# Shaping a nanobody against a START-like domain

A tryptophan on a β-strand was the landmark of this site, flanked by acidic residues and a helix bearing methionine and isoleucine. The target was a START-like domain-containing protein from a Bacteroidota bacterium, and the binder was a nanobody. All structures and outcomes were computed, not measured.

Target: MVERVKLDLEFVIKSSPTILFQYLSTPSGLVEWFCDDVNIKGSKSYIFFWDGEENPAELVKKVNGKLVKFKLLNNPAEEYFQFEVTKDELTGDIGLLITDFVDADEVEDMNMIWESQVSDLRHALGLA

Starting nanobody: QVQLAETGGGLVQPGGARTLSCAASESLSSFRFMGWYRQAPGKPRELVAEITKRGYTSYGDSLKGRFTISRDNAANTVNLQMNNLAPEDTALYYCNALRRGPGSVSAYWGQGTQVTVSS

Co-folded model of the target and the binder:
């Protein structure tokens, strides 16, 4: 059995917090960088698609302009992924804090995935 | 099972150019990330170039401008154009591709193709 570990990744995103949050929390925004498609059923039931595969999820927490948290229903109940808008107190830089869970031996590969997805996010925001 | 096959390596003179090609056994659209890495003897593997699913690129330090990564969806290949090659570019060049799942990632690597820069 491979141990599951928590990832916390932080990226500087030179965008307004409001625009960034739209890309973290809406179907039209999420499909630009995070997933291939996403469908919402009701207020909290989501289906994320990667490679044509359905991944049912629940929106567990949303704080407008700040944070969105999802649980993937086919993953362990204690796991989640989360996007949080941050602001550096010294520089005023706006950032994105990503929380995820992964097999311990896949950490480097998942870091590469998130870096690639955030690159897509920056381009969608007009930043690169 | 996903297979990646690199071609285009070989011996090249300093200042020369070379194009490497990575053919994938599946559609490139199934990968979140594709890239080229290289490893010289006794050194760690290092990033050369990467391209995202949406086509955005980035490069290892000091390689931008000499090296260009591109994707050919019709040929199902990811290509690396290398210009103005120097002896320090001598290395085994690897193609990779990553596929994202829910809380998981699958990584695929080619066998590598050797580029040797010498007269």
């Amino acid at each position: 059995m491979v141990e599951r570990v928590k990832l916390d990744l932080e990226f500087v995103i030179k965008s307004s917090p409001t625009i960034l949050f739209q890309y973290l929390s809406t179907p039209s925004g999420l499909v630009e960088w995070f997933c291939d498609d996403v469908n919402i059923k009701g207020s909290k039931s989501y289906i994320f698609f990667w490679d044509g595969e359905e991944n049912p999820a629940e929106l567990v927490k949303k704080v407008n302009g700040k944070l969105v948290k999802f649980k993937l229903l086919n993953n362990p109940a204690e796991e989640y992924f989360q996007f949080e808008v941050t602001k550096d107190e010294l520089t005023g830089d706006i950032g994105l804090l990503i929380t995820d869970f992964v097999d311990a031996d896949e950490v480097e590969d998942m870091n590469m995935i998130w870096e690639s997805q955030v690159s897509d996010l920056r381009h969608a925001l007009g930043l690169a | 099972q996903v297979q990646l096959a690199e071609t285009g390596g070989g011996l090249v003179q300093p200042g020369g150019a070379r194009t490497l090609s990575c053919a994938a056994s599946e559609s490139l659209s199934s990968f979140r990330f594709m890239g080229w890495y290289r490893q010289a003897p006794g050194k760690p593997r290092e990033l050369v170039a990467e391209i995202t699913k949406r086509g955005y690129t980035s490069y290892g330090d000091s390689l931008k401008g000499r090296f260009t990564i591109s994707r050919d969806n019709a040929a199902n290949t990811v290509n690396l154009q290398m210009n103005n090659l120097a002896p320090e570019d001598t290395a085994l060049y690897y193609c990779n591709a990553l596929r994202r799942g829910p809380g998981s990632v699958s990584a695929y690597w080619g066998q590598g193709t050797q580029v040797t820069v010498s007269s």

Numbering runs sequentially along each chain, without an antibody scheme. Every swap was made in the nanobody, on the current lead, meaning the best design so far.

## Step 1

The swaps were R54->G in CDR2 and L98->Y and V105->T in CDR3. R54 had formed a salt bridge with target E32, L98 had rested on target M112 and I113, and V105 on target E106, D109, M110 and I113.

The variant was predicted to associate far less readily than the current lead. No reliable pose emerged. Disturbed helix packing was a plausible cause, but no swap could be singled out.

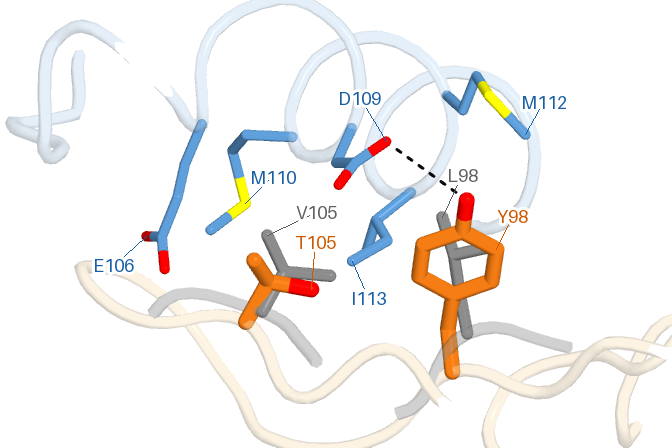
V105->T and L98->Y near target M110, M112 and I113, with old side chains gray, new ones orange and target residues blue. Throughout, dashed lines are the polar contacts of just the one model drawn; the description keeps to bonds found in a majority of the models.

## Step 2

S30->G in CDR1 accompanied L98->Q and R99->I. S30 had grazed target D51, R99 had paired with that acid, and L98 had covered target M112 and I113.

On this prediction, the swaps would weaken binding. The pose was uncertain, but a polar group facing hydrocarbon and a hydrocarbon facing charge were both likely mismatches.

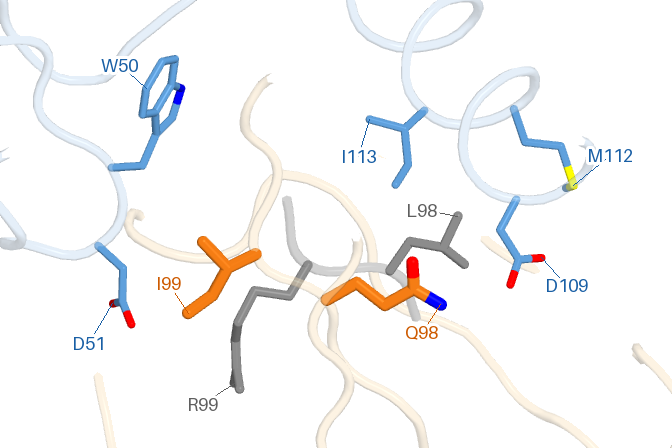
L98->Q and R99->I near target D51, M112 and I113.

## Step 3

Y56->F, L98->R and G101->L came together. Y56 had lain against target D120 and H123, L98 against target M112 and I113, and G101 had brushed the landmark tryptophan, W50.

The trio was predicted to reduce affinity, and its placement was unresolved. Every losing variant so far had replaced L98, suggesting, without proof, that the helix preferred leucine there.

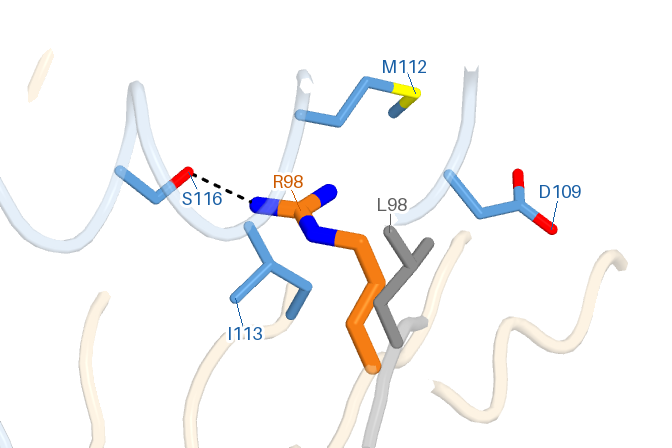
L98->R near target D109, M112 and I113.

## Step 4

F33->L changed a CDR1 residue that had packed against target M112 and S116.

The computed effect on binding was strongly positive, and this became the current lead. Leucine kept both partners, while binder P102 gained a backbone hydrogen bond to target N75. The smaller side chain may have let the nanobody settle more closely.

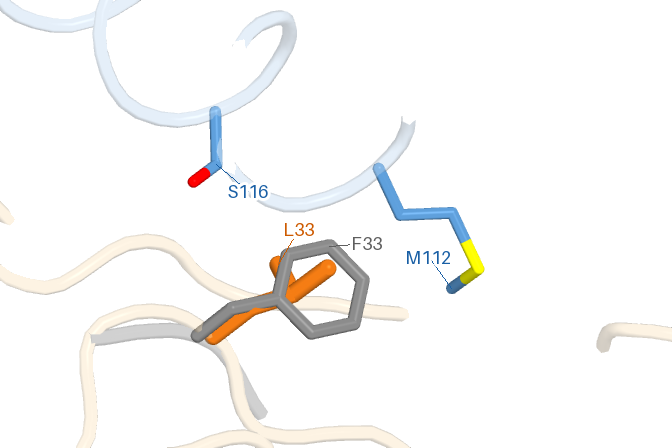
F33->L beside target M112 and S116.

## Step 5

P102->R replaced the CDR3 proline that had touched target N55 and bonded through its backbone to target N75.

The variant was expected to associate much less readily. Arginine formed a salt bridge with target E53 and hydrogen bonds to target E54 and N55, but the N75 bond vanished and binder R32 left target I113. The new polar contacts apparently could not repay a disturbed fit.

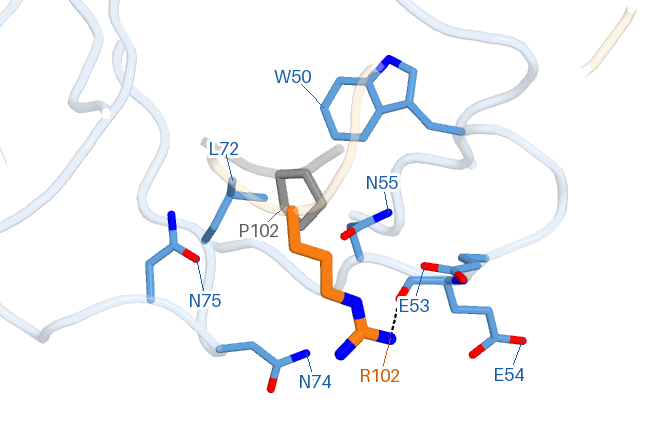
P102->R near target E53, E54, N55 and N75.

## Step 6

R99->K, G101->R and S104->L all altered CDR3. R99 had paired with target D51, while G101 had only skimmed target W50, and S104 target E106 and M110.

On this prediction, binding would be much weaker. R101 reached target W50 and N55, but K99 scarcely met D51. Binder R100 lost target W50, and binder L33 lost target M112. Added bulk may have displaced established contacts.

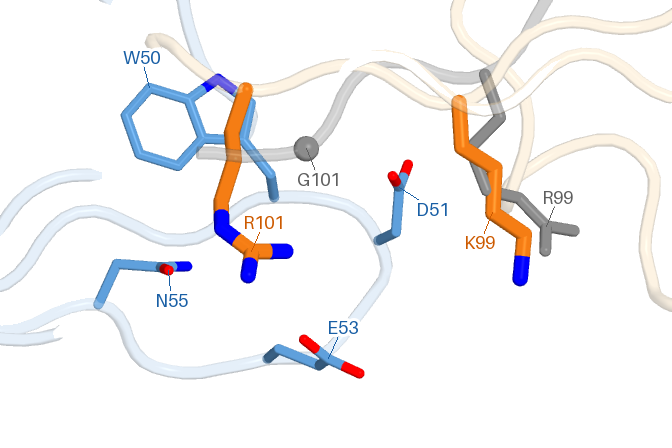
G101->R and R99->K near target W50, D51 and N55.

## Step 7

E26->D, P102->A and A107->L were combined. E26 had lacked a steady partner, P102 had met target N55 and N75, and A107 had grazed target D109.

The set was predicted to enhance affinity and became the current lead. A102 kept proline's contacts and added target L72, while L107 packed against D109. These gains probably outweighed binder R100 losing target W114, though no swap was tested alone.

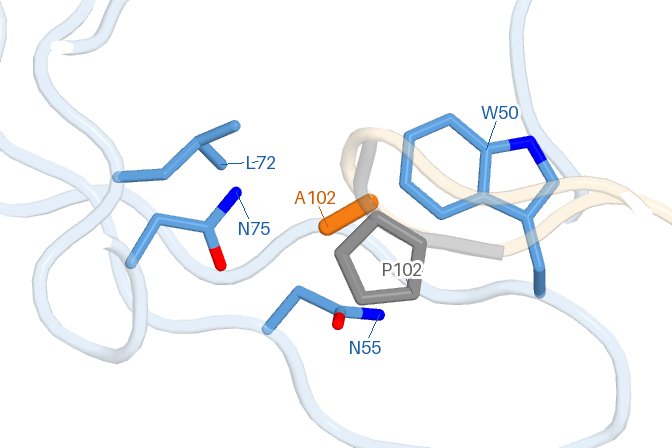
P102->A near target N55, L72 and N75.

## Step 8

R99->K was tried by itself, at the salt bridge to target D51.

Its computed effect was neutral, and the current lead stayed. Lysine kept the bridge, and binder R100 regained target W114. Either positive side chain seemed adequate.

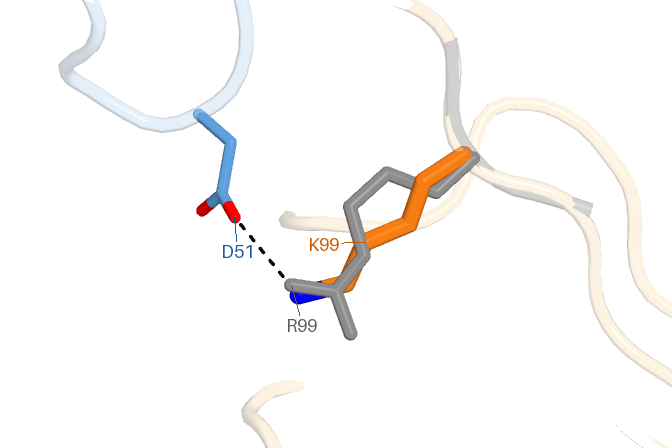
R99->K beside target D51.

## Step 9

The swaps were Y56->L, R100->L and A102->L. Y56 had touched target D120 and H123, and A102 target N55, L72 and N75. Binder R100 had lain on target W50 and I113, with a salt bridge to target D100 and a hydrogen bond to target Q117.

The variant was predicted to associate far less readily and had no dependable pose. Leucine could not reproduce arginine's polar bonds, a likely cost, though the other swaps may have contributed.

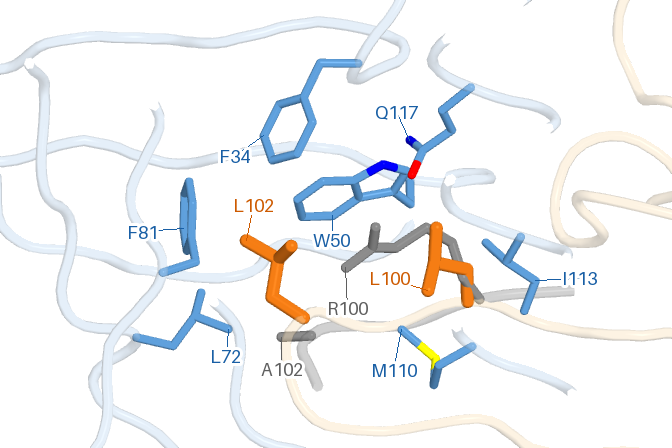
A102->L and R100->L near target W50, L72, I113 and Q117.

## Step 10

R99->K joined A102->P and G103->N. R99 had paired with target D51, A102 had contacted target N55, L72 and N75, and G103's backbone had bonded to target R4.

On this prediction, binding would weaken sharply. N103 kept R4 and bonded to N75, but P102 lacked alanine's L72 and N75 contacts, and binder R32 lost its backbone bond to target S116. Since lysine alone had been neutral, the changes at 102 and 103 were the likelier cause.

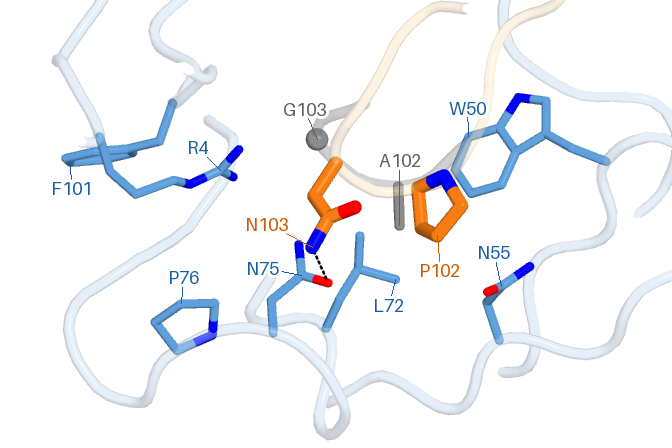
G103->N and A102->P near target R4, N55, L72 and N75.

## Step 11

T52->L, R54->E and G101->M came next. T52 had hydrogen-bonded to target D120, R54 had engaged target V31, E32 and D120, and G101 had brushed target W50.

These swaps were predicted to reduce affinity greatly, and no trustworthy pose was found. Removing threonine's hydroxyl and placing glutamate among acids were both plausible penalties.

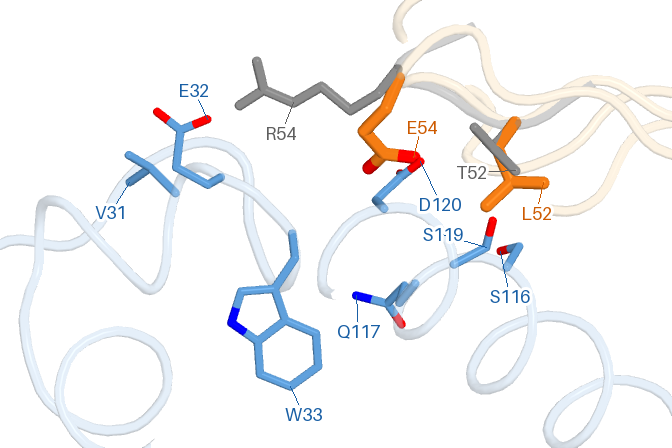
R54->E and T52->L near target E32, S116 and D120, with the variant laid onto the earlier design's pose.

## Step 12

R32->I, R99->Q and G103->A were combined. Binder R32 had paired with target D36 and packed on target W50 and I113. R99 had paired with target D51, and G103 had bonded to target R4.

The computed effect on binding was negative. A103 kept its backbone bond, but the D36 and D51 salt bridges disappeared, as did that between binder R100 and target D100. Poorer charge pairing probably explained the decline.

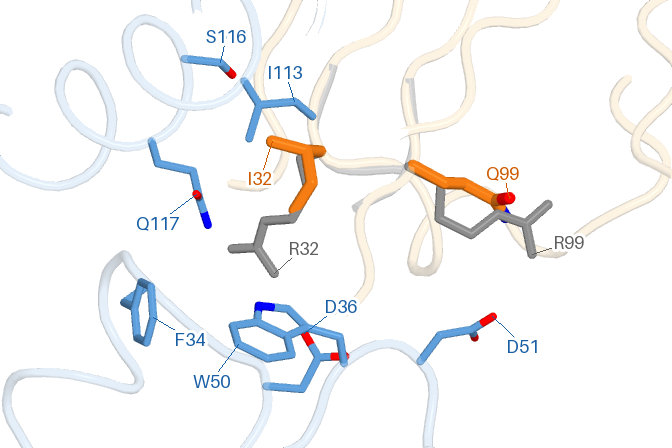
R32->I and R99->Q near target D36, W50, D51 and I113.

## Step 13

V105->Y replaced the valine nestled against target E106, D109, M110 and I113.

The variant was expected to associate much less readily. It had no reliable pose, so crowding by the aromatic ring remained an inference.

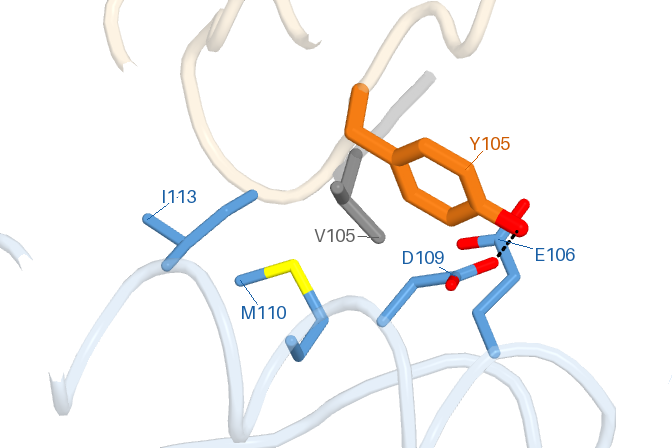
V105->Y near target E106, D109, M110 and I113.

## Step 14

L33->Y, V105->I and L107->F each enlarged a side chain facing the target helix. L33 had touched target M112 and S116, V105 the patch around target M110, and L107 target D109.

On this prediction, binding would be far weaker. The pose was unresolved, but excess bulk fitted the earlier preference for leucine over phenylalanine at 33.

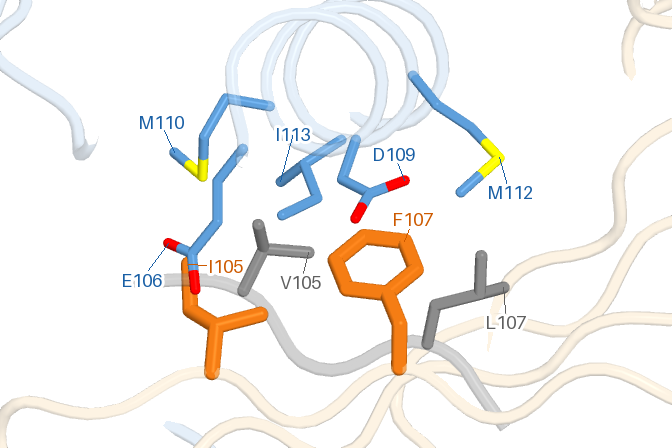
V105->I and L107->F near target D109, M110, M112 and I113.

## Step 15

K53->F and T57->S in CDR2 accompanied R99->K. K53 had paired with target D36, T57 had lacked a steady partner, and R99 had paired with target D51.

The combination was predicted to enhance affinity and became the current lead. F53 merely grazed target D36 and D120, while K99 kept its bridge. Binder S30 gained packing on target D51 and binder R32 on target C35, but binder R54 lost its bridge to target E32. The contacts did not clearly explain the gain.

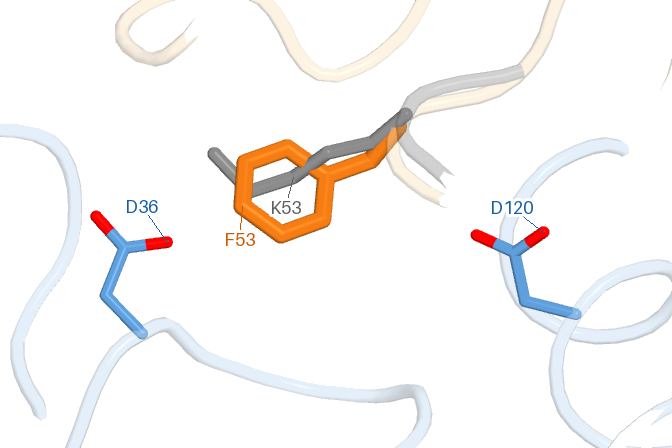
K53->F near target D36 and D120.

## Step 16

R54->G removed a side chain that had hydrogen-bonded to the backbone of target V31 and E32 and packed on E32 and D120.

The computed effect was neutral, so the current lead kept arginine. Glycine retained a backbone bond to D120, and the side chain seemed dispensable. This hinted that step 1's loss came from its CDR3 swaps, although the background differed.

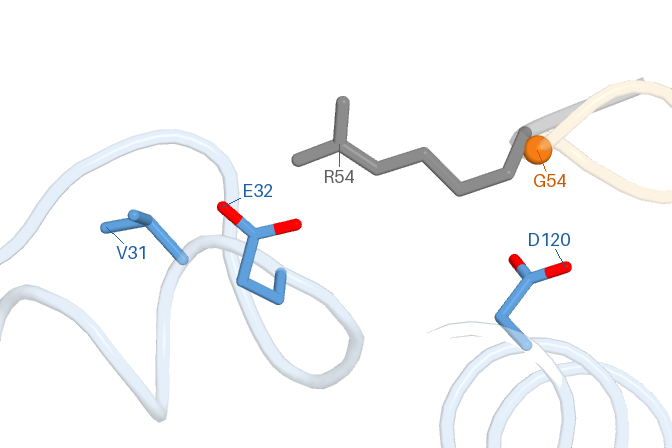
R54->G near target V31, E32 and D120.

## What the target wanted

The best design came from step 15 and carried E26->D, F33->L, K53->F, T57->S, R99->K, P102->A and A107->L. Its interface was modelled confidently, with far stronger predicted binding than at the start.

Final nanobody: QVQLAETGGGLVQPGGARTLSCAASDSLSSFRLMGWYRQAPGKPRELVAEITFRGYSSYGDSLKGRFTISRDNAANTVNLQMNNLAPEDTALYYCNALKRGAGSVSLYWGQGTQVTVSS

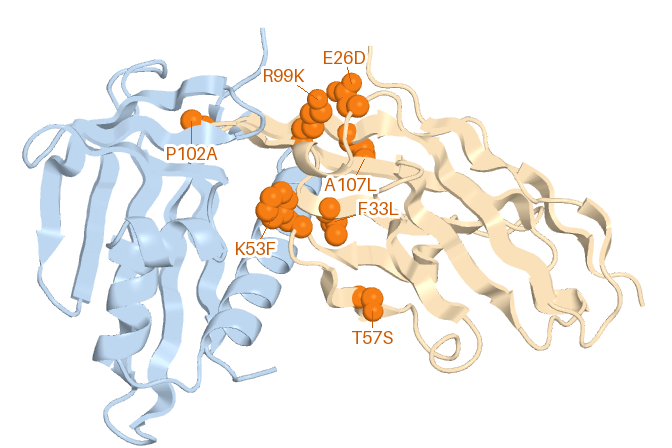
The final complex, with the target pale blue, the binder pale orange and side chains differing from the start as orange spheres.

The predictions favored modest aliphatic side chains along the target's D109 to S116 helix: leucine at binder positions 33, 98 and 107, and valine at 105. They favored positive charge at binder R32, K99 or R99, and R100, facing target D36, D51 and D100 respectively, with both R32 and R100 also lying on target W50. Binder T52 supplied a hydroxyl for target D120, and small residues at 101 to 103 let the CDR3 backbone meet target R4, N55 and N75. The salt bridges from binder 53 and 54 appeared expendable.

The predictions disfavored aromatic rings at 33 and 105, arginine at 102 and, less certainly because those swaps came in groups, replacing L98, enlarging 101 or 103, or removing the charges at 32, 99 and 100.